Mutating an antibody against an XRE family regulator

The target is a DNA-binding XRE family transcriptional regulator from Eubacteriales, or possibly one domain of it: MKDIQITLAAARVNAGLTQSQVADRLHVGKQTIVNWEKGKTEPQIKQARALSEIYNMPLDFIFLPSESD

The starting binder is an antibody Fv: VH: EVQLVESGAEVKKPGASVKVSCKASGYTFTIIGIHWVRQAPGQRLEWMGWIYPRSGRTKYSQKFQDRVTITRDTSASTAYMELSSLRSEDTAIYYCARWGFEYDRRRNVVRFITLEYWGQGTLVTVSS VL: QSALTQPASVSGSPGQSITISCTGTSSDIGGNNDVSWFQQHPGKAPKLMLYDVSKRPSGVSSRFSGSKSGNTASLTISGLQAEDEADYYCSSLGDDLEWVFGGGTKLTVL

This is the structural model for those sequences.
């Protein structure tokens, strides 16, 4: 896992959280979480850090599509 | 290679508890959830619950939530499933299972696919 | 709905194609692509044959294919062989992150 990352969806399901539960924690709509996981939009840096905390997953392990671009 | 090795078969009386272990190897144990699934003779597979080893967070199926406890020992790369207040209908094979991966070489990223890696199963027999 | 419906048994002769159905709700199947199929031989752990409705993991024969239409997923085995005789289970993972399994289908190869 050194340079390998996991998708946002993998981090979420690994944490046992539904898209609705994450949306509620971040005060966004469920479709926002869906769009982030599909790569249609991207979370802001502050939102990505919140996801890392919610998922209990180091941010370095989570693939954020804009970083790969 | 990913391997999940479960503890040996058990014979229990009604009212007792059983604790099945699942030792993982071939990957970083703490970052991928372990699921428990059972199968009574001639019956369908039943999902019991799951644990995220890094945090210890669990999720249990409604059917088993009152009697199942899933734990782990990260230093031993081992997950445990304990089922209490055993009944004869709890006679089953108990499997641990883990997410499979789909690897995207272009982005160097993995996504989880369904339960691809399975332990060999632990037969628990509950008889009076 | 907490269970997927499969026929109890199916049979076919070597070389034929057979199809096993798996019916659920829109949340189980129709609107959900987290649909998988497992093969299980007696005394063995389940083996993943298909995921995401139709994708095959490495090492699974192209004789196994999957599709869905409406609320029904289908597993098709072409060129039926004796070793295909086993129990087959469909499953889905819903938005609530609880697994739902079918009752299983016993495939007999005559």
């Amino acid at each position: 896992m050194k340079d390998i990352q996991i998708t946002l969806a993998a981090a979420r399901v690994n944490a046992g959280l539904t898209q609705s539960q994450v949306a509620d924690r971040l005060h966004v709509g469920k479709q926002t979480i869906v769009n982030w996981e599909k790569g249609k939009t991207e979370p802001q840096i502050k939102q990505a850090r919140a996801l890392s905390e919610i998922y209990n997953m180091p941010l370095d392990f989570i693939f954020l599509p804009s970083e790969s671009d | 290679e990913v391997q999940l090795v479960e503890s040996g078969a058990e014979v229990k009386k009604p009212g007792a508890s059983v604790k099945v272990s699942c030792k993982a190897s071939g990957y970083t144990f703490t970052i991928i959830g372990i699921h428990w699934v059972r199968q009574a003779p001639g019956q369908r597979l039943e999902w019991m619950g799951w644990i995220y080893p890094r945090s210890g967070r669990t999720k249990y199926s409604q059917k088993f939530q009152d009697r199942v406890t899933i734990t782990r020992d990260t230093s031993a790369s081992t997950a445990y499933m304990e089922l209490s207040s055993l009944r004869s209908e709890d006679t089953a094979i108990y499997y641990c299972a883990r997410w499979g991966f789909e690897y995207d070489r272009r982005r160097n990223v993995v996504r989880f696919i369904t339960l691809e890696y399975w332990g060999q199963g632990t037969l628990v027999t509950v008889s009076s | 709905q907490s269970a997927l419906t499969q026929p109890a048994s199916v049979s076919g002769s070597p070389g034929q194609s057979i199809t096993i159905s798996c019916t659920g709700t829109s949340s189980d199947i129709g609107g959900n692509n987290d649909v998988s199929w497992f093969q299980q031989h007696p005394g063995k752990a389940p083996k993943l044959m298909l995921y995401d409705v139709s994708k095959r993991p490495s090492g699974v024969s192209s004789r196994f294919s999957g599709s869905k239409s409406g609320n029904t997923a289908s597993l098709t085995i072409s060129g039926l062989q004796a070793e295909d005789e086993a129990d087959y289970y469909c499953s889905s993972l819903g938005d609530d992150l609880e697994w739902v399994f079918g009752g299983g289908t016993k495939l007999t190869v005559l």

Residues are numbered sequentially along each chain, without an antibody numbering scheme. All structures and all effects of mutations described here are computed, and none is measured.

The site has three parts. Near the target's N-terminus, Ile4 to Thr7 form a loop that runs alongside the antibody's CDR-H3. Next comes a helix bearing Ala10, Val13, Asn14 and Ala15, which leads into Gly16 and Leu17 and meets all three heavy-chain CDRs and CDR-L3. Finally, the target's Asn56, Met57 and Pro58 lie by CDR-H2, while its Phe63 meets CDR-H3. Each mutant is made from the best design so far and compared with it.

Can you tell me whether binding gets worse or better with heavy-chain Arg57Met + Trp99Asn + Val110Ile?

Prediction: Worse, most likely. The mutant has no reliable modelled pose, so its contacts are unknown. Beforehand, heavy-chain Arg57 hydrogen-bonds to the backbone of target Ala15, and Trp99 rests against target Val13. Heavy-chain Val110 touches the target's Ile4 and Ile6 and forms backbone hydrogen bonds with its Gln5 and Thr7. Methionine cannot donate arginine's side-chain hydrogen bond, and asparagine offers little nonpolar surface, but the blame cannot be assigned to any one mutation. The starting design stays.

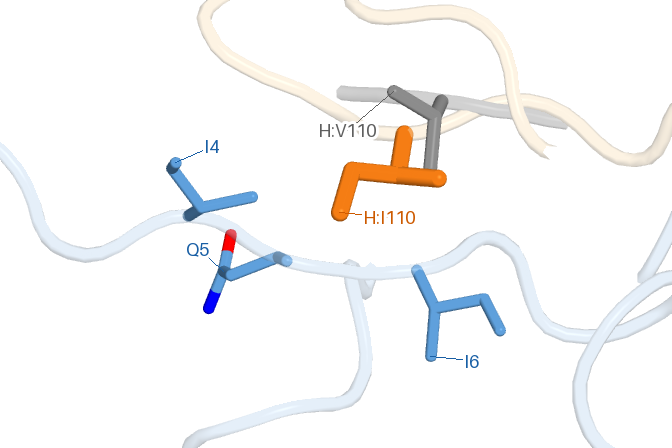
Heavy-chain Val110Ile beside target Ile4, Gln5 and Ile6, with the old side chain in gray, the new one in orange and target residues in blue. Only one of the repeated predictions is pictured each time, with dashes for its possible hydrogen bonds; only those that persist from model to model count as bonds in the text.

Does heavy-chain Ile32Val disrupt the antibody's association with the target?

Prediction: No, association is expected to be promoted. Both the isoleucine and the shorter valine only graze target Asn14. Elsewhere, heavy-chain Phe112 gains contact with target Val13, while heavy-chain Val110 loses contact with target Ile6. The effect may be indirect, through a small shift in how the loops sit. Val32 is carried forward.

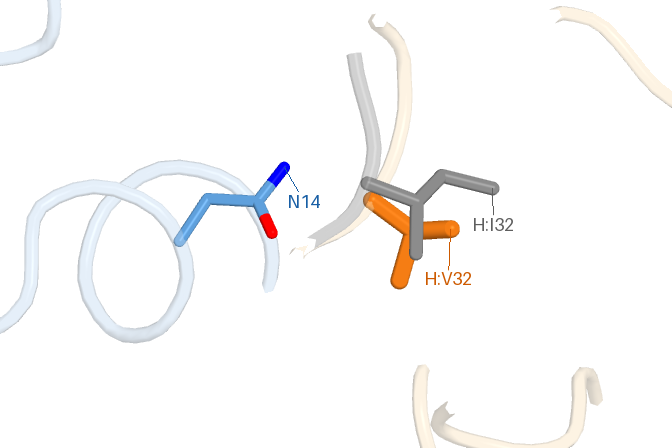
Heavy-chain Ile32Val near target Asn14.

Does heavy-chain Arg54Asn + Val110Leu + Arg111Ser improve or worsen binding?

Prediction: It should worsen it greatly, and no dependable pose emerges. In the best design so far, heavy-chain Arg54 hydrogen-bonds to the backbone of target Asn56 and lies against target Pro58. Heavy-chain Val110 pairs with the target backbone at Gln5 and Thr7, and its neighbour Arg111 leans on that threonine. Shortening both arginines could cost reach and contact surface, though the three mutations cannot be judged separately here. None is kept.

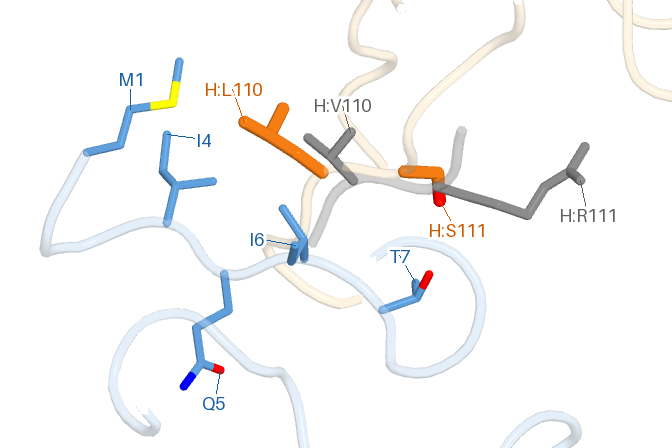
Heavy-chain Val110Leu + Arg111Ser with target Met1 and Ile4 to Thr7.

What's the verdict on heavy-chain Tyr52Lys?

Prediction: Very unfavourable, with much weaker binding expected. The tyrosine, in CDR-H2, sits against the target's Asn14 and Met57 and hydrogen-bonds to the backbone of its Asn56. The lysine mutant cannot be placed with confidence. Lysine can donate hydrogen bonds too, but a flexible, charged chain is probably a poor substitute for a flat ring holding its hydroxyl in a set position. Tyr52 stays.

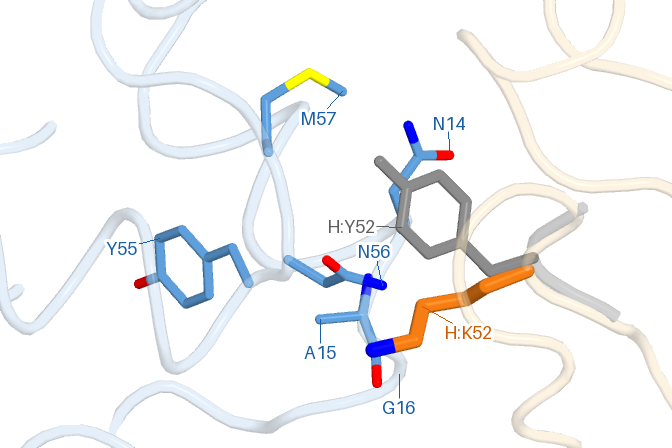
Heavy-chain Tyr52Lys, laid onto the earlier design's pose, with target Asn14, Asn56, Met57 and their neighbours.

Does binding get worse or better with heavy-chain Gly33Glu + Arg54Lys + light-chain Leu97Ile?

Prediction: Much worse, most likely, with no trustworthy pose to inspect. Heavy-chain Gly33 starts with a backbone hydrogen bond to target Asn14, and heavy-chain Arg54 with its hold on target Asn56 and Pro58. Light-chain Leu97 nestles against the target's Val13, Gly16 and Leu17. Glutamate may bring an unpaired charge into the interface, lysine has fewer hydrogen-bond donors than arginine, and isoleucine branches closer to the backbone than leucine. Any of these could matter, and all three mutations are dropped.

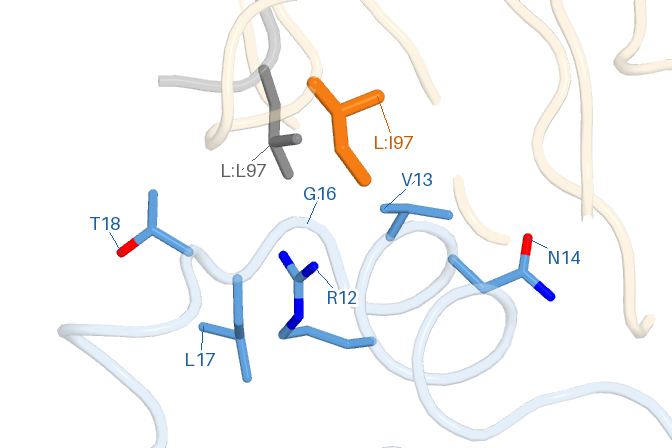
Light-chain Leu97Ile, laid onto the earlier design's pose, with target Arg12 to Thr18.

Does heavy-chain Ile31Leu disrupt association?

Prediction: No, association is predicted to be about the same. The isoleucine touches target Ile6 and hydrogen-bonds through its backbone to target Asn14. Leucine gives up the first contact and keeps the second, which suggests that the backbone bond matters more here than the exact side-chain shape. With nothing gained, Ile31 stays.

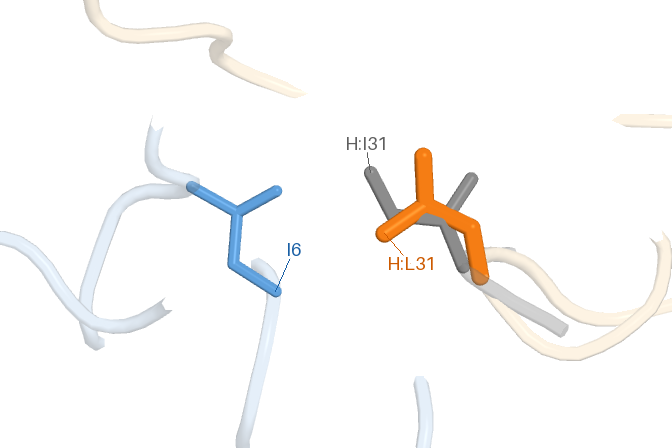
Heavy-chain Ile31Leu near target Ile6.

Can you tell me whether heavy-chain Arg107Ile improves or worsens binding?

Prediction: It is expected to worsen it. Both arginine and isoleucine contact target Phe63, but in the mutant heavy-chain Phe112 no longer reaches target Val13. Arginine's long chain and flat, charged tip may suit an aromatic ring better, or the branched isoleucine may shift CDR-H3. A more hydrophobic residue is not automatically a better partner for phenylalanine, and Arg107 is retained.

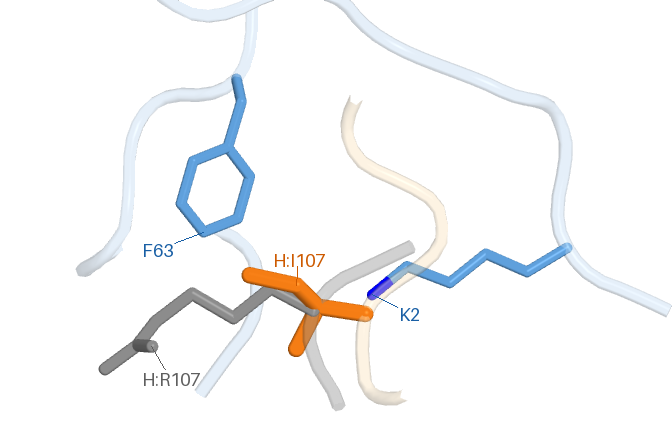
Heavy-chain Arg107Ile with target Lys2 and Phe63.

What's the verdict on heavy-chain Val109Leu?

Prediction: Strongly unfavourable, with far weaker modelled binding. The valine is tucked among the target's Gln5, Ile6, Thr7 and Phe63, whereas the leucine mutant finds no convincing pose. The space may be too tight for a longer side chain. Valine also favours an extended backbone, which could help the next residue pair with the target. Val109 stays.

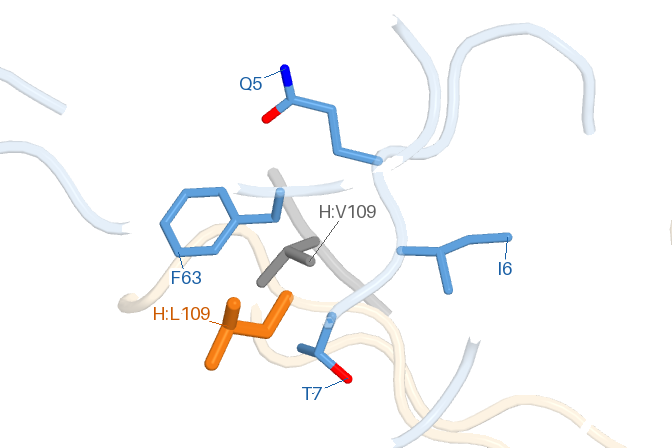
Heavy-chain Val109Leu among target Gln5, Ile6, Thr7 and Phe63.

Is binding worse or better with heavy-chain Val32His?

Prediction: Far worse, most likely. The valine only brushes target Asn14, yet with histidine the complex can no longer be modelled reliably. So faint a contact does not explain the loss. One possibility is that this position supports the shape of CDR-H1, for which a polar ring is less suitable than a branched aliphatic side chain. The histidine is discarded.

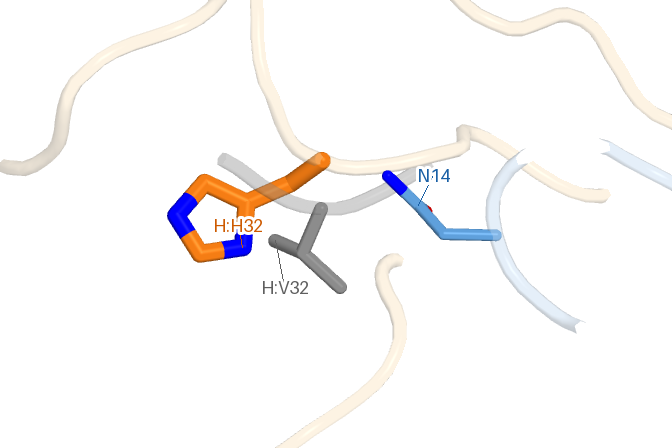
Heavy-chain Val32His near target Asn14.

Does heavy-chain Phe112Ser disrupt association with the target?

Prediction: Yes, association is predicted to be severely disrupted. The phenylalanine covers Ala10, Val13 and Asn14 on the face of the target helix, and the serine mutant has no credible pose. A small polar side chain would leave this largely nonpolar patch uncovered, which is the likely cause. The mutation is not kept.

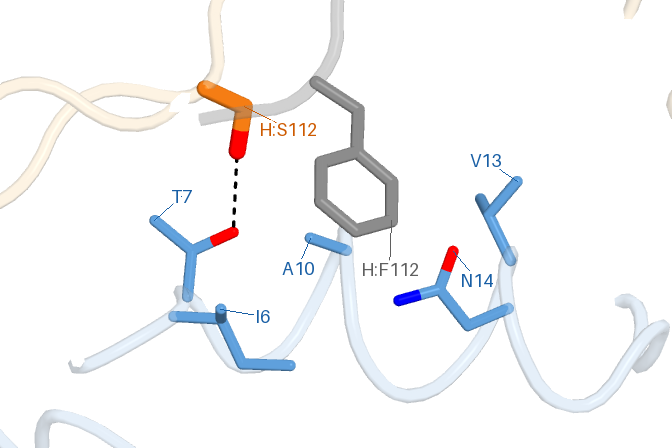
Heavy-chain Phe112Ser with target Ile6, Thr7, Ala10, Val13 and Asn14.

Does light-chain Leu97Ala improve or worsen binding?

Prediction: It should worsen it markedly, leaving the pose uncertain. This CDR-L3 leucine meets the target where the helix ends, at Val13, Gly16 and Leu17. Alanine is also nonpolar, but its methyl group is probably too short to fill that space. Leu97 stays.

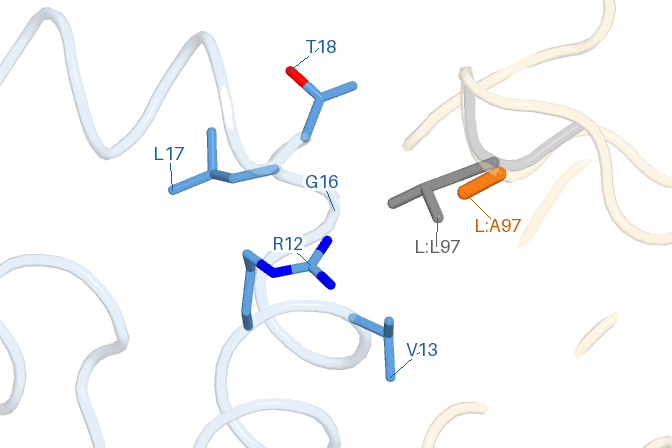
Light-chain Leu97Ala, laid onto the earlier design's pose, with target Arg12, Val13, Gly16, Leu17 and Thr18.

What's the verdict on heavy-chain Gly33Gln + Val110Leu + Phe112Leu?

Prediction: Favourable, as modelled binding improves. Heavy-chain Gln33 keeps glycine's backbone hydrogen bond to target Asn14, lies against that residue, and adds hydrogen bonds to the target backbone at Val13 and Asn14. A neutral amide suits such backbone groups. Heavy-chain Leu110 preserves the pairing with target Gln5 and Thr7 and adds contact with target Ile4. Heavy-chain Leu112 covers the same helix residues as phenylalanine, so a ring appears unnecessary there.

Elsewhere in the heavy chain, Arg54 gains a hydrogen bond to target Asn56, Tyr52 loses contact with target Asn14, and Asn108 loses its bonds to the target backbone at Lys2 and Asp3. The credit belongs to the three mutations as a group, and all are carried forward.

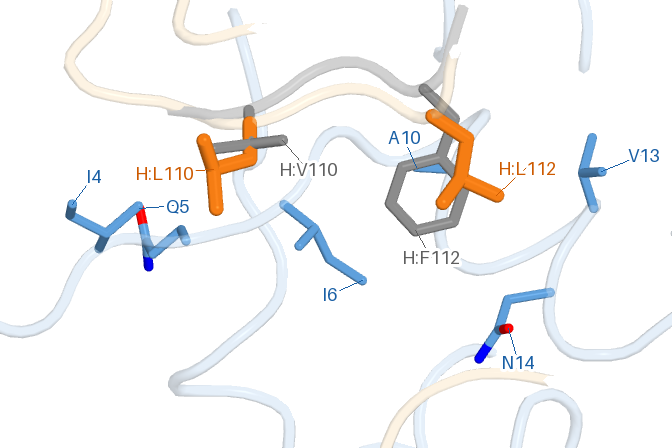
Heavy-chain Val110Leu + Phe112Leu with target Ile4 to Ile6, Ala10, Val13 and Asn14.

Can you tell me whether binding gets worse or better with heavy-chain Trp99Leu?

Prediction: Worse, most likely. Tryptophan rests on target Val13, while leucine loses that contact and only skims target Asn14. Heavy-chain Ile31 gains the target's Met57 and Phe61, and heavy-chain Tyr52 regains target Asn14, but these evidently do not compensate. The large indole seems to be needed to reach the valine, and Trp99 stays.

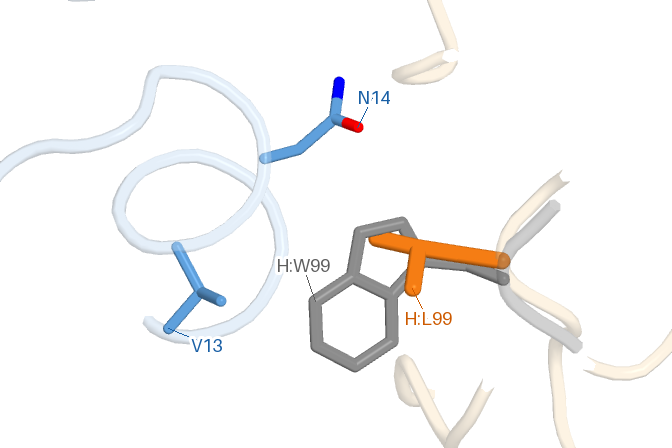
Heavy-chain Trp99Leu with target Val13 and Asn14.

Does heavy-chain Val32Ile disrupt association?

Prediction: No, association is expected to be greatly promoted. Valine grazes target Asn14, and isoleucine grazes both that residue and target Met1. The clearer changes lie elsewhere in the heavy chain: Ile31 gains the target's Met57 and Phe61, and Phe101 gains target Ile6. Meanwhile heavy-chain Gln33 loses its bond to the target's Val13 backbone, and heavy-chain Arg57 moves off target Leu17.

This reverses the earlier Ile32Val, which helped at the time. The preference therefore seems to depend on the other heavy-chain residues, perhaps the adjacent Gln33. Ile32 is carried forward.

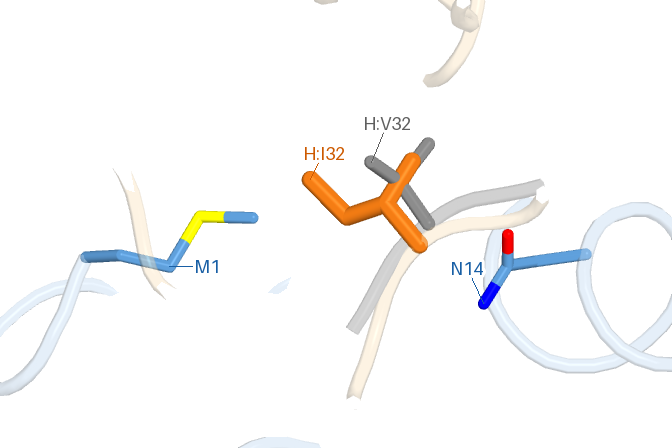
Heavy-chain Val32Ile with target Met1 and Asn14.

Does heavy-chain Leu110Val improve or worsen binding?

Prediction: It is expected to worsen it. Both residues touch the target's Ile4 and Ile6 and pair with its backbone at Gln5 and Thr7. With valine, heavy-chain Gln33 and Asn108 gain hydrogen bonds to the target backbone, but heavy-chain Phe101 loses target Ile6. Leucine may complete this hydrophobic cluster better, and that may outweigh the extra hydrogen bonds. Since this mutation is made alone, it shows that leucine is favoured here in the current design, despite its presence in an earlier unsuccessful triple mutant. Leu110 stays.

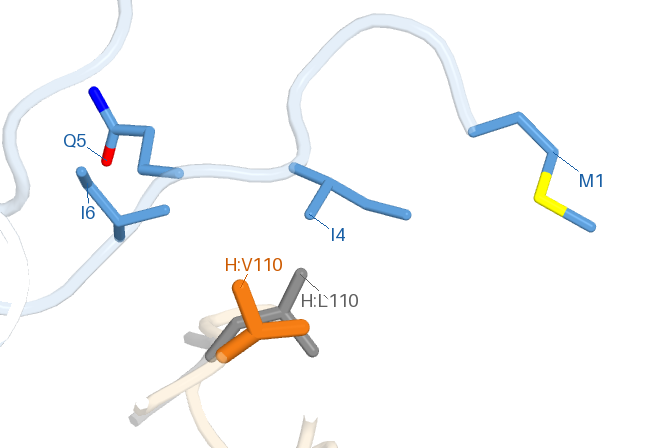
Heavy-chain Leu110Val with target Met1, Ile4, Gln5 and Ile6.

The best design overall differs from the start by heavy-chain Gly33Gln + Val110Leu + Phe112Leu. It has a confidently modelled interface and is predicted to bind far better than the starting antibody.

Its sequence is: VH: EVQLVESGAEVKKPGASVKVSCKASGYTFTIIQIHWVRQAPGQRLEWMGWIYPRSGRTKYSQKFQDRVTITRDTSASTAYMELSSLRSEDTAIYYCARWGFEYDRRRNVLRLITLEYWGQGTLVTVSS VL: QSALTQPASVSGSPGQSITISCTGTSSDIGGNNDVSWFQQHPGKAPKLMLYDVSKRPSGVSSRFSGSKSGNTASLTISGLQAEDEADYYCSSLGDDLEWVFGGGTKLTVL

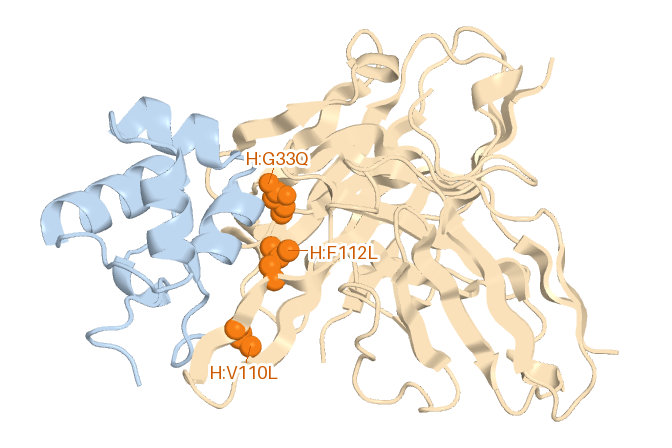
The final complex, with the target in pale blue, the antibody in pale orange and the side chains that differ from the start as orange spheres.

What does this target want from a binder? Along its N-terminal loop, the predictions favour backbone pairing with Gln5 and Thr7 and nonpolar contact with Ile4 and Ile6. The heavy chain supplies these with a compact valine at 109 and leucine at 110, supported by Phe101, while its Arg107 meets target Phe63.

Around the target's Val13, the predictions favour substantial hydrophobic side chains: heavy-chain Trp99, leucine or phenylalanine at heavy-chain 112, and light-chain Leu97. Target Asn14 takes backbone hydrogen bonds from heavy-chain 31 and 33, and glutamine fits at 33, although its benefit is never tested alone. Heavy-chain 32 needs a branched aliphatic residue, isoleucine in the final setting. At target Asn56, heavy-chain Tyr52 is favoured, with Arg54 hydrogen-bonding alongside it.

The predictions argue against shrinking heavy-chain 99 or light-chain 97, or lengthening heavy-chain 109. In the heavy chain they also disfavour serine at 112, histidine at 32, lysine at 52 and isoleucine at 107.